Variants of a nanobody designed against ribosomal protein S6e

The target is archaeal 30S ribosomal protein S6e: MAFKFNISEKGKTFKLETDSEFFVGKKIGDVFNGTELSPELKGFELKITGTSDKSGFPGKEDEQGPQLRGVLLSKGRFLRKVSHKGFRRKKSVRGNEISLAIVQINCSVVKGTKPLDSFLKNEPKSE

The starting nanobody, numbered sequentially along the chain, is: EVQLLESGGGEVQPGGSLRLSCAASGFTISDNSISWYRQAPGKQREWVSVISYKGYTNYAESVKGRFTISRDNAKNTLYLQMSSLRAEDTAVYYCAKRKTPYVILNSPDNYYWGQGTLVTVKP

A model of the two together, with the target as the first chain:
């Protein structure tokens, strides 16, 4: 089982795959050392910014735990766009904790002495 | 066909120096990130150093300050200059190239490997 990483730095995206179980139990928002993905990324620190599960449901940072849950989306209470249109849509989201149900992890670089593209190439532009 | 051929291994006393070479064919070394790995008897293969396609280097903490990775683009050859060698540096040393330059895949099956060259640091 492998996690697919998309790592963002300054508008560029880099891809990495790993079967490391280090990420099981980590949450959206956690910072980790780049060596957990690949030894050659020593000196980088990365932040988990998002996840997707096997079915494509996104992780939600403010939804605790690893489980898929129905979340009722509603209007904000502070706006008082009152009551006469109160129905909302329930959508499935994954909790913020990474489990083996997660297949994609999005990260951003938060620390590094050298640019990430010094070590990794972007995908070439499609024609 | 991609090929990697390591050479330069041998026996050395503690504190000694060796220079390893990795002759590359089937690809241009300066267009790729190329790494050295090593495997001591009874241990898993471990990363030692990388030189990126842009010429940036990185090192495992255990070898930083003692080993220097470099390349000669005209000869399409990767080098590892090892100094201040210790008994724990005894291993078979491999050069390695990822099969895809755009994705790091952390399985050994996603790399081209050389045959390895043995470095023995006598106790």
């Amino acid at each position: 089982m492998a996690f697919k990483f998309n790592i963002s730095e300054k508008g560029k995206t880099f891809k990495l795959e790993t079967d490391s179980e280090f990420f099981v139990g980590k949450k959206i928002g956690d910072v980790f050392n780049g060596t957990e993905l690949s030894p050659e990324l020593k000196g980088f620190e990365l932040k988990i910014t998002g996840t997707s599960d096997k079915s494509g449901f996104p992780g939600k940072e403010d939804e605790q735990g690893p489980q898929l849950r129905g979340v009722l989306l509603s209007k904000g209470r502070f706006l008082r766009k009152v009551s006469h249109k109160g129905f909302r849509r329930k959508k499935s989201v994954r909790g913020n904790e990474i489990s083996l149900a997660i297949v994609q992890i999005n990260c951003s670089v938060v620390k590094g002495t050298k640019p990430l593209d010094s070590f990794l190439k972007n995908e070439p532009k499609s024609e | 066909e991609v090929q990697l051929l390591e050479s330069g291994g041998g026996e050395v006393q503690p504190g000694g120096s060796l220079r390893l070479s990795c002759a590359a064919s089937g690809f241009t070394i300066s267009d790729n990130s190329i790494s050295w790995y090593r495997q001591a008897p009874g241990k898993q293969r471990e990363w030692v150093s990388v030189i990126s396609y842009k010429g940036y280097t990185n090192y495992a903490e255990s070898v930083k300050g003692r080993f220097t990775i470099s390349r000669d683009n005209a000869k399409n050859t990767l080098y590892l200059q090892m100094s201040s060698l210790r008994a724990e540096d005894t291993a078979v040393y491999y050069c390695a190239k990822r099969k895809t330059p755009y994705v790091i895949l952390n399985s050994p099956d996603n790399y081209y490997w050389g045959q390895g060259t043995l470095v023995t640091v006598k106790p």

All structures are computed rather than measured, as is each judgement of whether a mutation strengthens, weakens or preserves binding.

The first mutant changes Tyr102 to Val in the binder's CDR3, where the tyrosine lies against target Lys121, Asn122, Glu123 and Pro124. Following this mutation, the binder is predicted to bind about as strongly as before. Valine only grazes target Lys15, Leu16 and Glu17, while binder Ser35 and Ser52 gain hydrogen bonds to target Glu40 and Ser118, respectively, which may compensate. The starting sequence remains the working design.

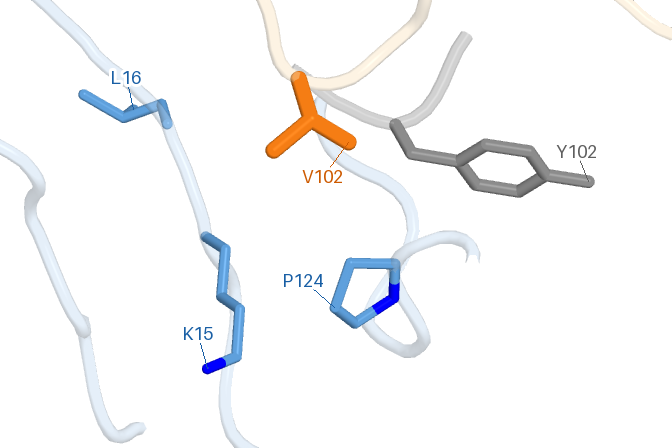
Tyr102 to Val near target Lys15, Leu16 and Pro124 (blue), with the old side chain (gray) overlaid on the pose of the new one (orange). Only one of the repeated predictions is pictured each time, with dashes for its possible hydrogen bonds; only those that persist from model to model count as bonds in the text.

Ile104 to Val shortens a CDR3 residue that forms backbone hydrogen bonds with target Lys15 and Glu17 and touches Leu16 and Leu120. All told, this variant is predicted to bind more strongly, and it becomes the working design. Valine keeps the Glu17 bond and rests on target Leu16 and Ser38, while binder Val103 and Leu105 gain contact with target Glu17 and Thr18. The smaller side chain may let the loop settle better along this target strand.

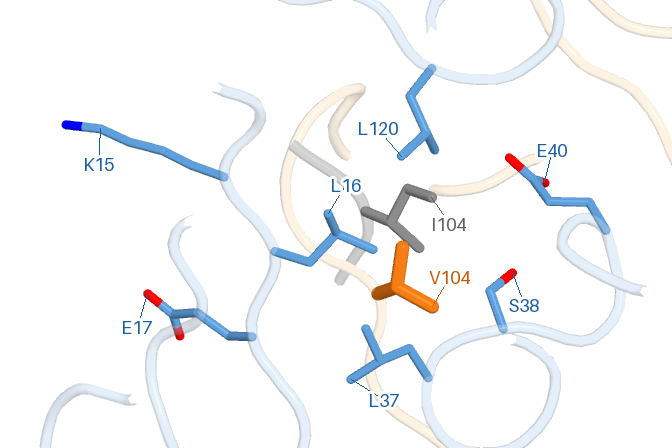
Ile104 to Val, with target Lys15, Leu16, Glu17, Ser38 and Leu120.

In CDR1, Ser33 to Asn replaces a side chain that scarcely reaches target Glu40 and Phe119. The predicted effect is to strengthen binding, and the mutation is kept. Asparagine hydrogen-bonds to the Phe119 backbone, probably because its amide reaches farther than the serine hydroxyl. Binder Arg98 also gains a hydrogen bond to target Ser38, although binder Leu105 loses contact with target Thr18.

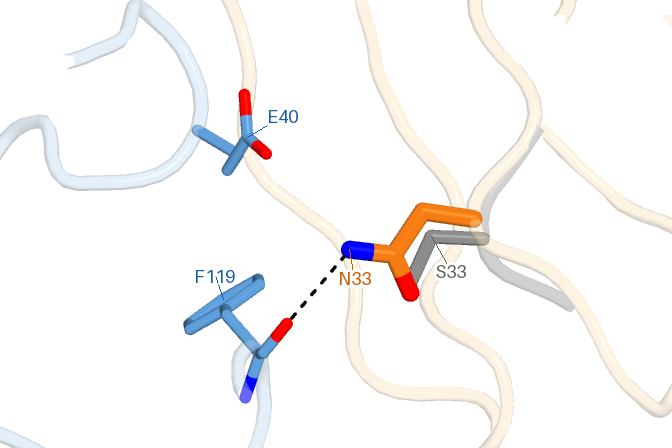
Ser33 to Asn, with target Glu40 and Phe119.

Asn58 to Ser alters a CDR2 residue that hydrogen-bonds to the backbone of target Glu40 and Lys42 and leans on Phe119. Predicted affinity after this mutation is reduced, so Asn58 stays. Serine still touches Phe119 but makes neither hydrogen bond, suggesting that it is too short to reach that backbone.

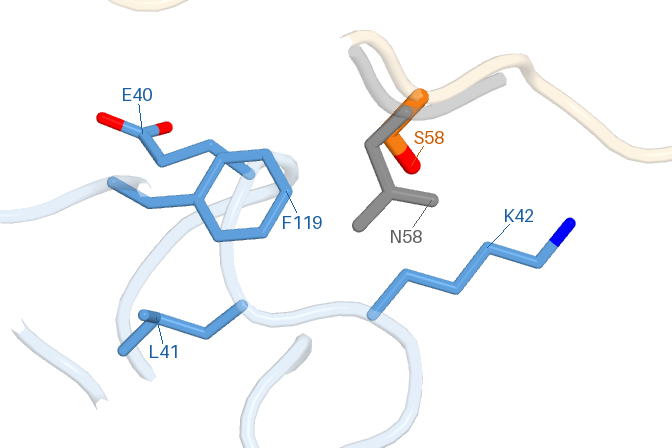
Asn58 to Ser, with target Glu40, Leu41, Lys42 and Phe119.

The next mutant combines Asn58 to Phe with Val104 to Pro. The asparagine bonds to target Glu40 and Lys42, while the valine touches target Leu16 and bonds through its backbone to Glu17 and Thr18. Bearing both substitutions, the binder is predicted to bind far less strongly, and neither is kept. No reliable pose emerges. Phenylalanine lacks the side-chain amide and proline lacks a backbone NH, so either could disrupt hydrogen bonding.

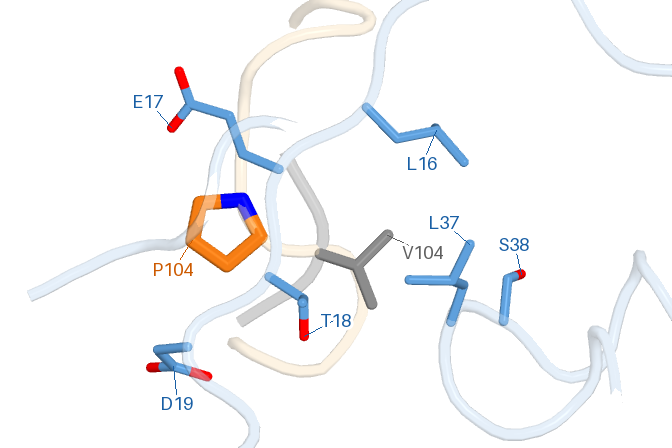
Val104 to Pro, with target Leu16, Glu17, Thr18 and Ser38.

Arg98 to Pro and Val104 to Ile are made together in CDR3. The arginine forms a salt bridge with target Glu40 and a hydrogen bond with Ser38, and the valine lies along target Leu16 to Thr18. Following these mutations, the binder is expected to bind more weakly, and the working design stands. Proline makes no lasting contact, and isoleucine only brushes the target. The lost salt bridge plausibly matters, but the mutant also restores the less favored residue at position 104.

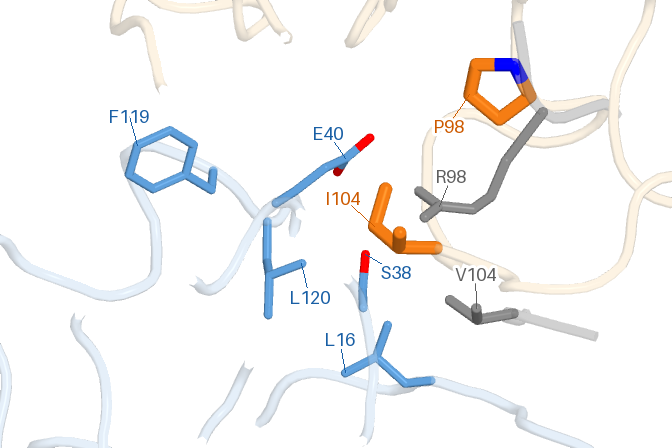
Arg98 to Pro and Val104 to Ile near target Leu16, Ser38 and Glu40, with the old binder overlaid on the new pose.

Asn58 to Trp replaces the CDR2 amide that bonds to target Glu40 and Lys42 beside Phe119. Overall, this variant is predicted to bind far more weakly and is set aside. It cannot be placed on the target with confidence. Together with the serine result, this suggests that the site needs a polar group of the right length, with the bulky indole perhaps adding a clash.

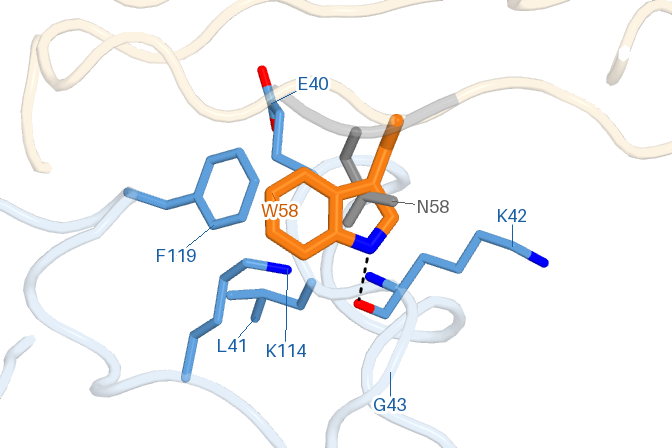
Asn58 to Trp, with target Glu40, Lys42, Lys114 and Phe119.

Tyr53 to Phe removes the hydroxyl from a CDR2 residue that bonds to the backbone of target Asp117 and Leu120 and lies against Leu120 and Lys121. The computed effect is to leave binding about as it is, and Tyr53 is retained. Phenylalanine loses both bonds but contacts target Phe119, Leu120 and Lys121, while binder Lys54 gains a bond to the Asp117 backbone. Ring packing and this new bond may offset the loss.

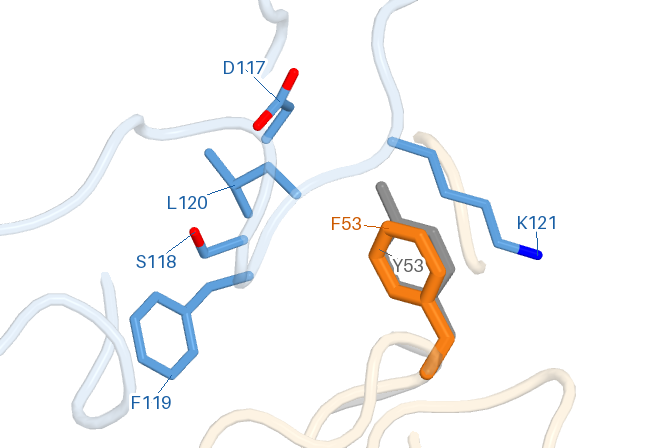
Tyr53 to Phe, with target Asp117 through Lys121.

Val103 to Ile enlarges a CDR3 side chain resting on target Glu17. Modelled affinity afterward is essentially unchanged, and the mutation is not adopted. Isoleucine touches the same residue, so its extra carbon apparently adds little.

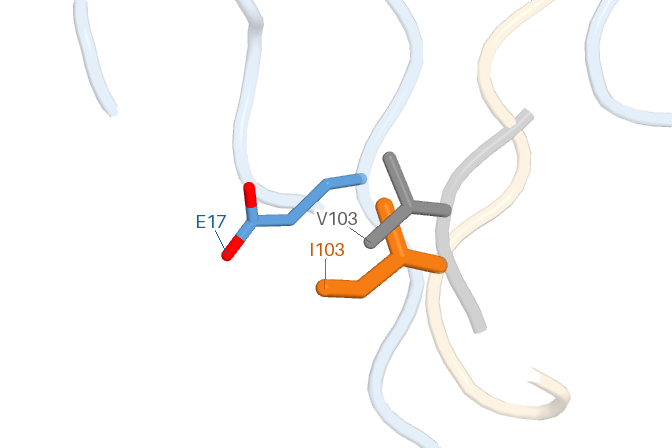
Val103 to Ile, with target Glu17.

Thr57 to Val in CDR2 is paired with Val103 to Leu in CDR3. The threonine backbone bonds to target Lys114, and Val103 touches target Glu17. With both substitutions, the binder is predicted to bind more strongly, and both enter the working design. Val57 only skims target Phe119, Leu103 stays on Glu17, and binder Val104 loses contact with target Leu16. These contacts do not explain the gain, and neither mutation can be credited alone.

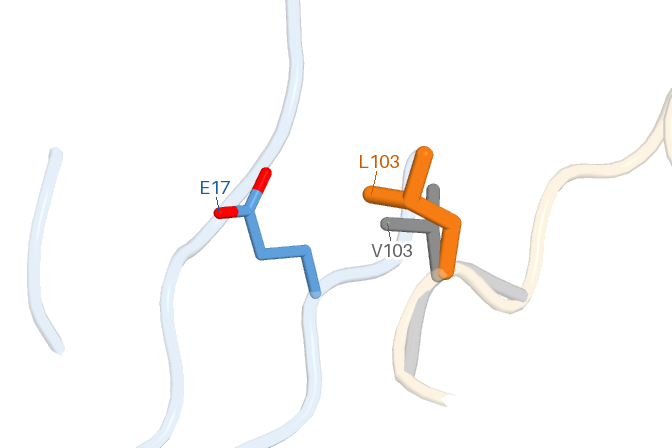
Val103 to Leu, with target Glu17.

Leu105 to Ile moves the branch point of a CDR3 side chain that now sits against target Asp19. Following this change, predicted binding is about as strong as before, and Leu105 stays. Isoleucine grazes target Glu17, and binder Tyr102 and Val104 lose backbone bonds to the target strand. New contacts of binder Val50 with target Phe119, and of Tyr102 with target Glu123 and Pro124, may balance this.

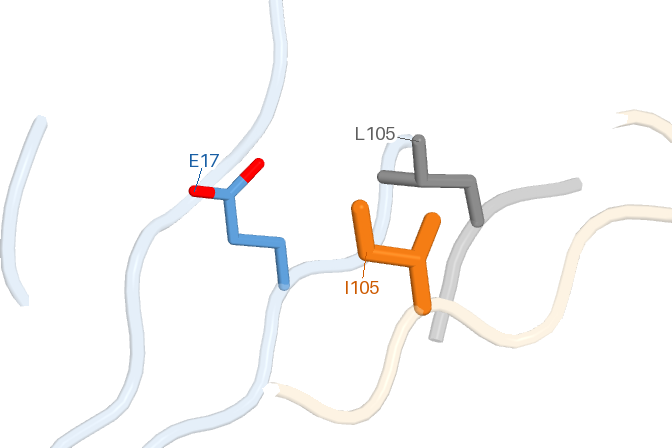
Leu105 to Ile near target Glu17, with the old binder overlaid on the new pose.

Tyr56 to Val replaces a CDR2 ring that contacts target Lys114, Ser118 and Phe119. All told, the variant is predicted to bind much the same and is not carried forward. Valine touches the same residues, suggesting that a smaller nonpolar side chain suffices.

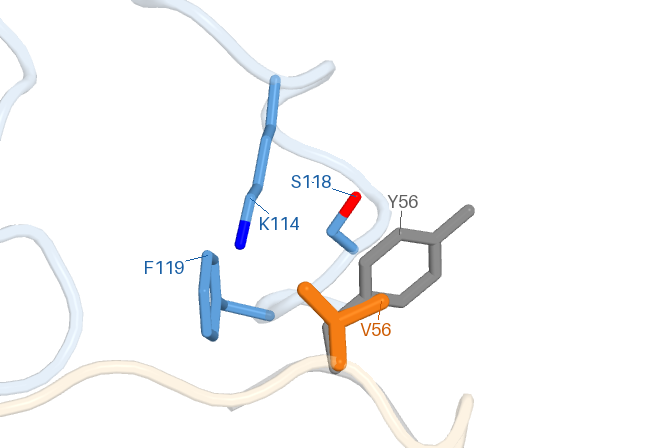
Tyr56 to Val, with target Lys114, Ser118 and Phe119.

Val50 to Tyr in CDR2 accompanies Tyr102 to Trp in CDR3. Val50 touches target Glu40, while Tyr102 now lies on target Leu16 and Glu17 and pairs with the Glu17 backbone. The predicted effect is to weaken binding greatly, and both are dropped. Tyr50 contacts target Pro39, Glu40 and Phe119 and bonds to the Glu40 backbone, while Trp102 keeps the Glu17 bond and touches target Glu123. Binder Asn58 loses its Glu40 bond and Phe119 contact, so Tyr50 may crowd it, although neither mutation is tested alone.

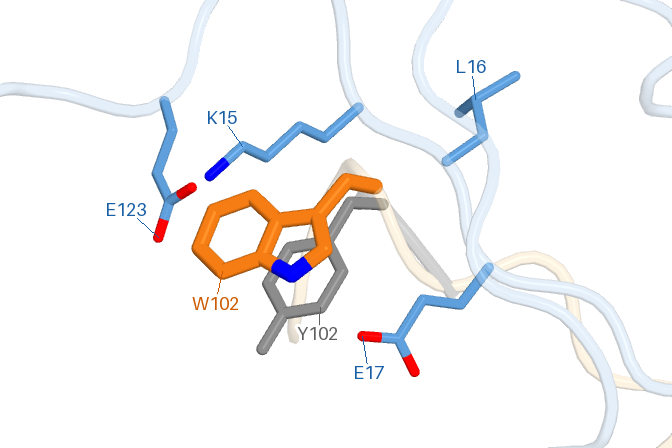
Tyr102 to Trp, with target Lys15, Leu16, Glu17 and Glu123.

Tyr102 to Arg puts a positive charge in place of the binder ring on target Leu16 and Glu17. Computed affinity after the mutation is about unchanged, and Tyr102 remains. Arginine keeps the Leu16 contact and backbone bond and adds a salt bridge with Glu17, which may only repay the lost ring packing.

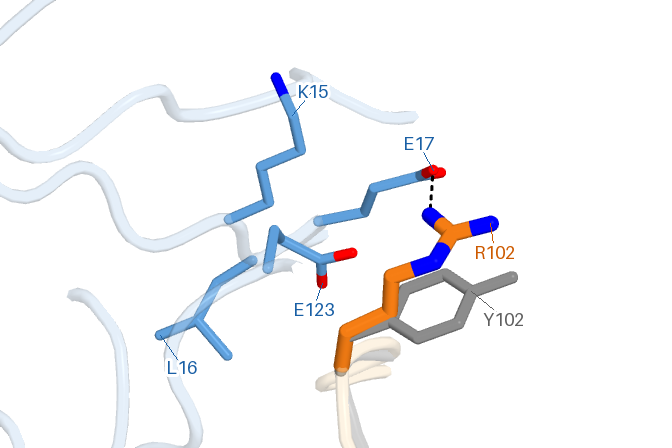
Tyr102 to Arg, with target Lys15, Leu16, Glu17 and Glu123.

Arg98 to Thr changes the CDR3 residue that engages target Ser38 and Glu40. Bearing this substitution, the binder is predicted to bind less strongly, so Arg98 is kept. Threonine has no stable target contact, and binder Tyr102, Val104 and Asn106 lose backbone bonds to target Glu17, Thr18 and Asp19. The long, charged arginine probably both secures Glu40 and helps position the loop.

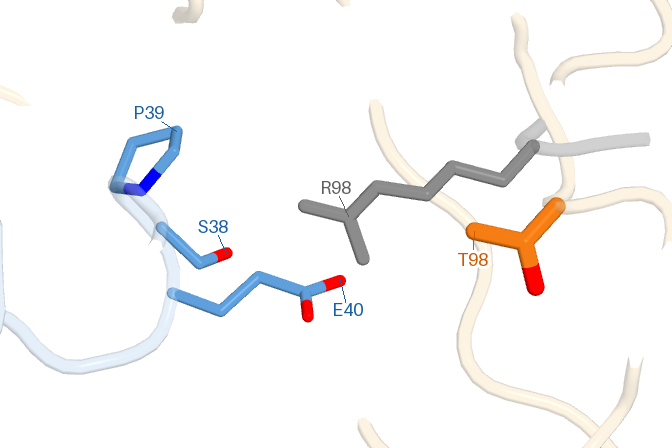
Arg98 to Thr, with target Ser38, Pro39 and Glu40.

The best design overall carries Ser33 to Asn, Thr57 to Val, Val103 to Leu and Ile104 to Val. It is predicted to bind far more strongly than the start, with moderate confidence in the modelled interface. Its sequence is: EVQLLESGGGEVQPGGSLRLSCAASGFTISDNNISWYRQAPGKQREWVSVISYKGYVNYAESVKGRFTISRDNAKNTLYLQMSSLRAEDTAVYYCAKRKTPYLVLNSPDNYYWGQGTLVTVKP

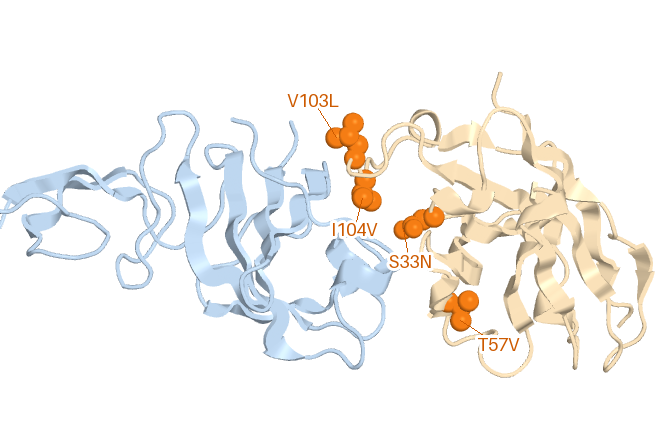
The final complex, with the target pale blue, the binder pale orange and side chains that differ from the start as orange spheres.

The predictions favor a binder that meets the target's Ser38 to Lys42 loop and Phe119 with polar side chains of sufficient reach: Arg98 for the charge of Glu40, and Asn58 and Asn33 for the target backbone. In CDR3, they favor backbone hydrogen bonds to target Glu17 through Asp19, with valine over isoleucine at position 104. Binder Leu103 and Val57 are supported only as a pair. Binder positions 53, 56 and 105 tolerate the nonpolar replacements tried, and 102 accepts valine or arginine. The predictions disfavor short, uncharged residues at 98 and serine or tryptophan at 58. They also disfavor Phe58 with Pro104 and Tyr50 with Trp102, each tested only in combination.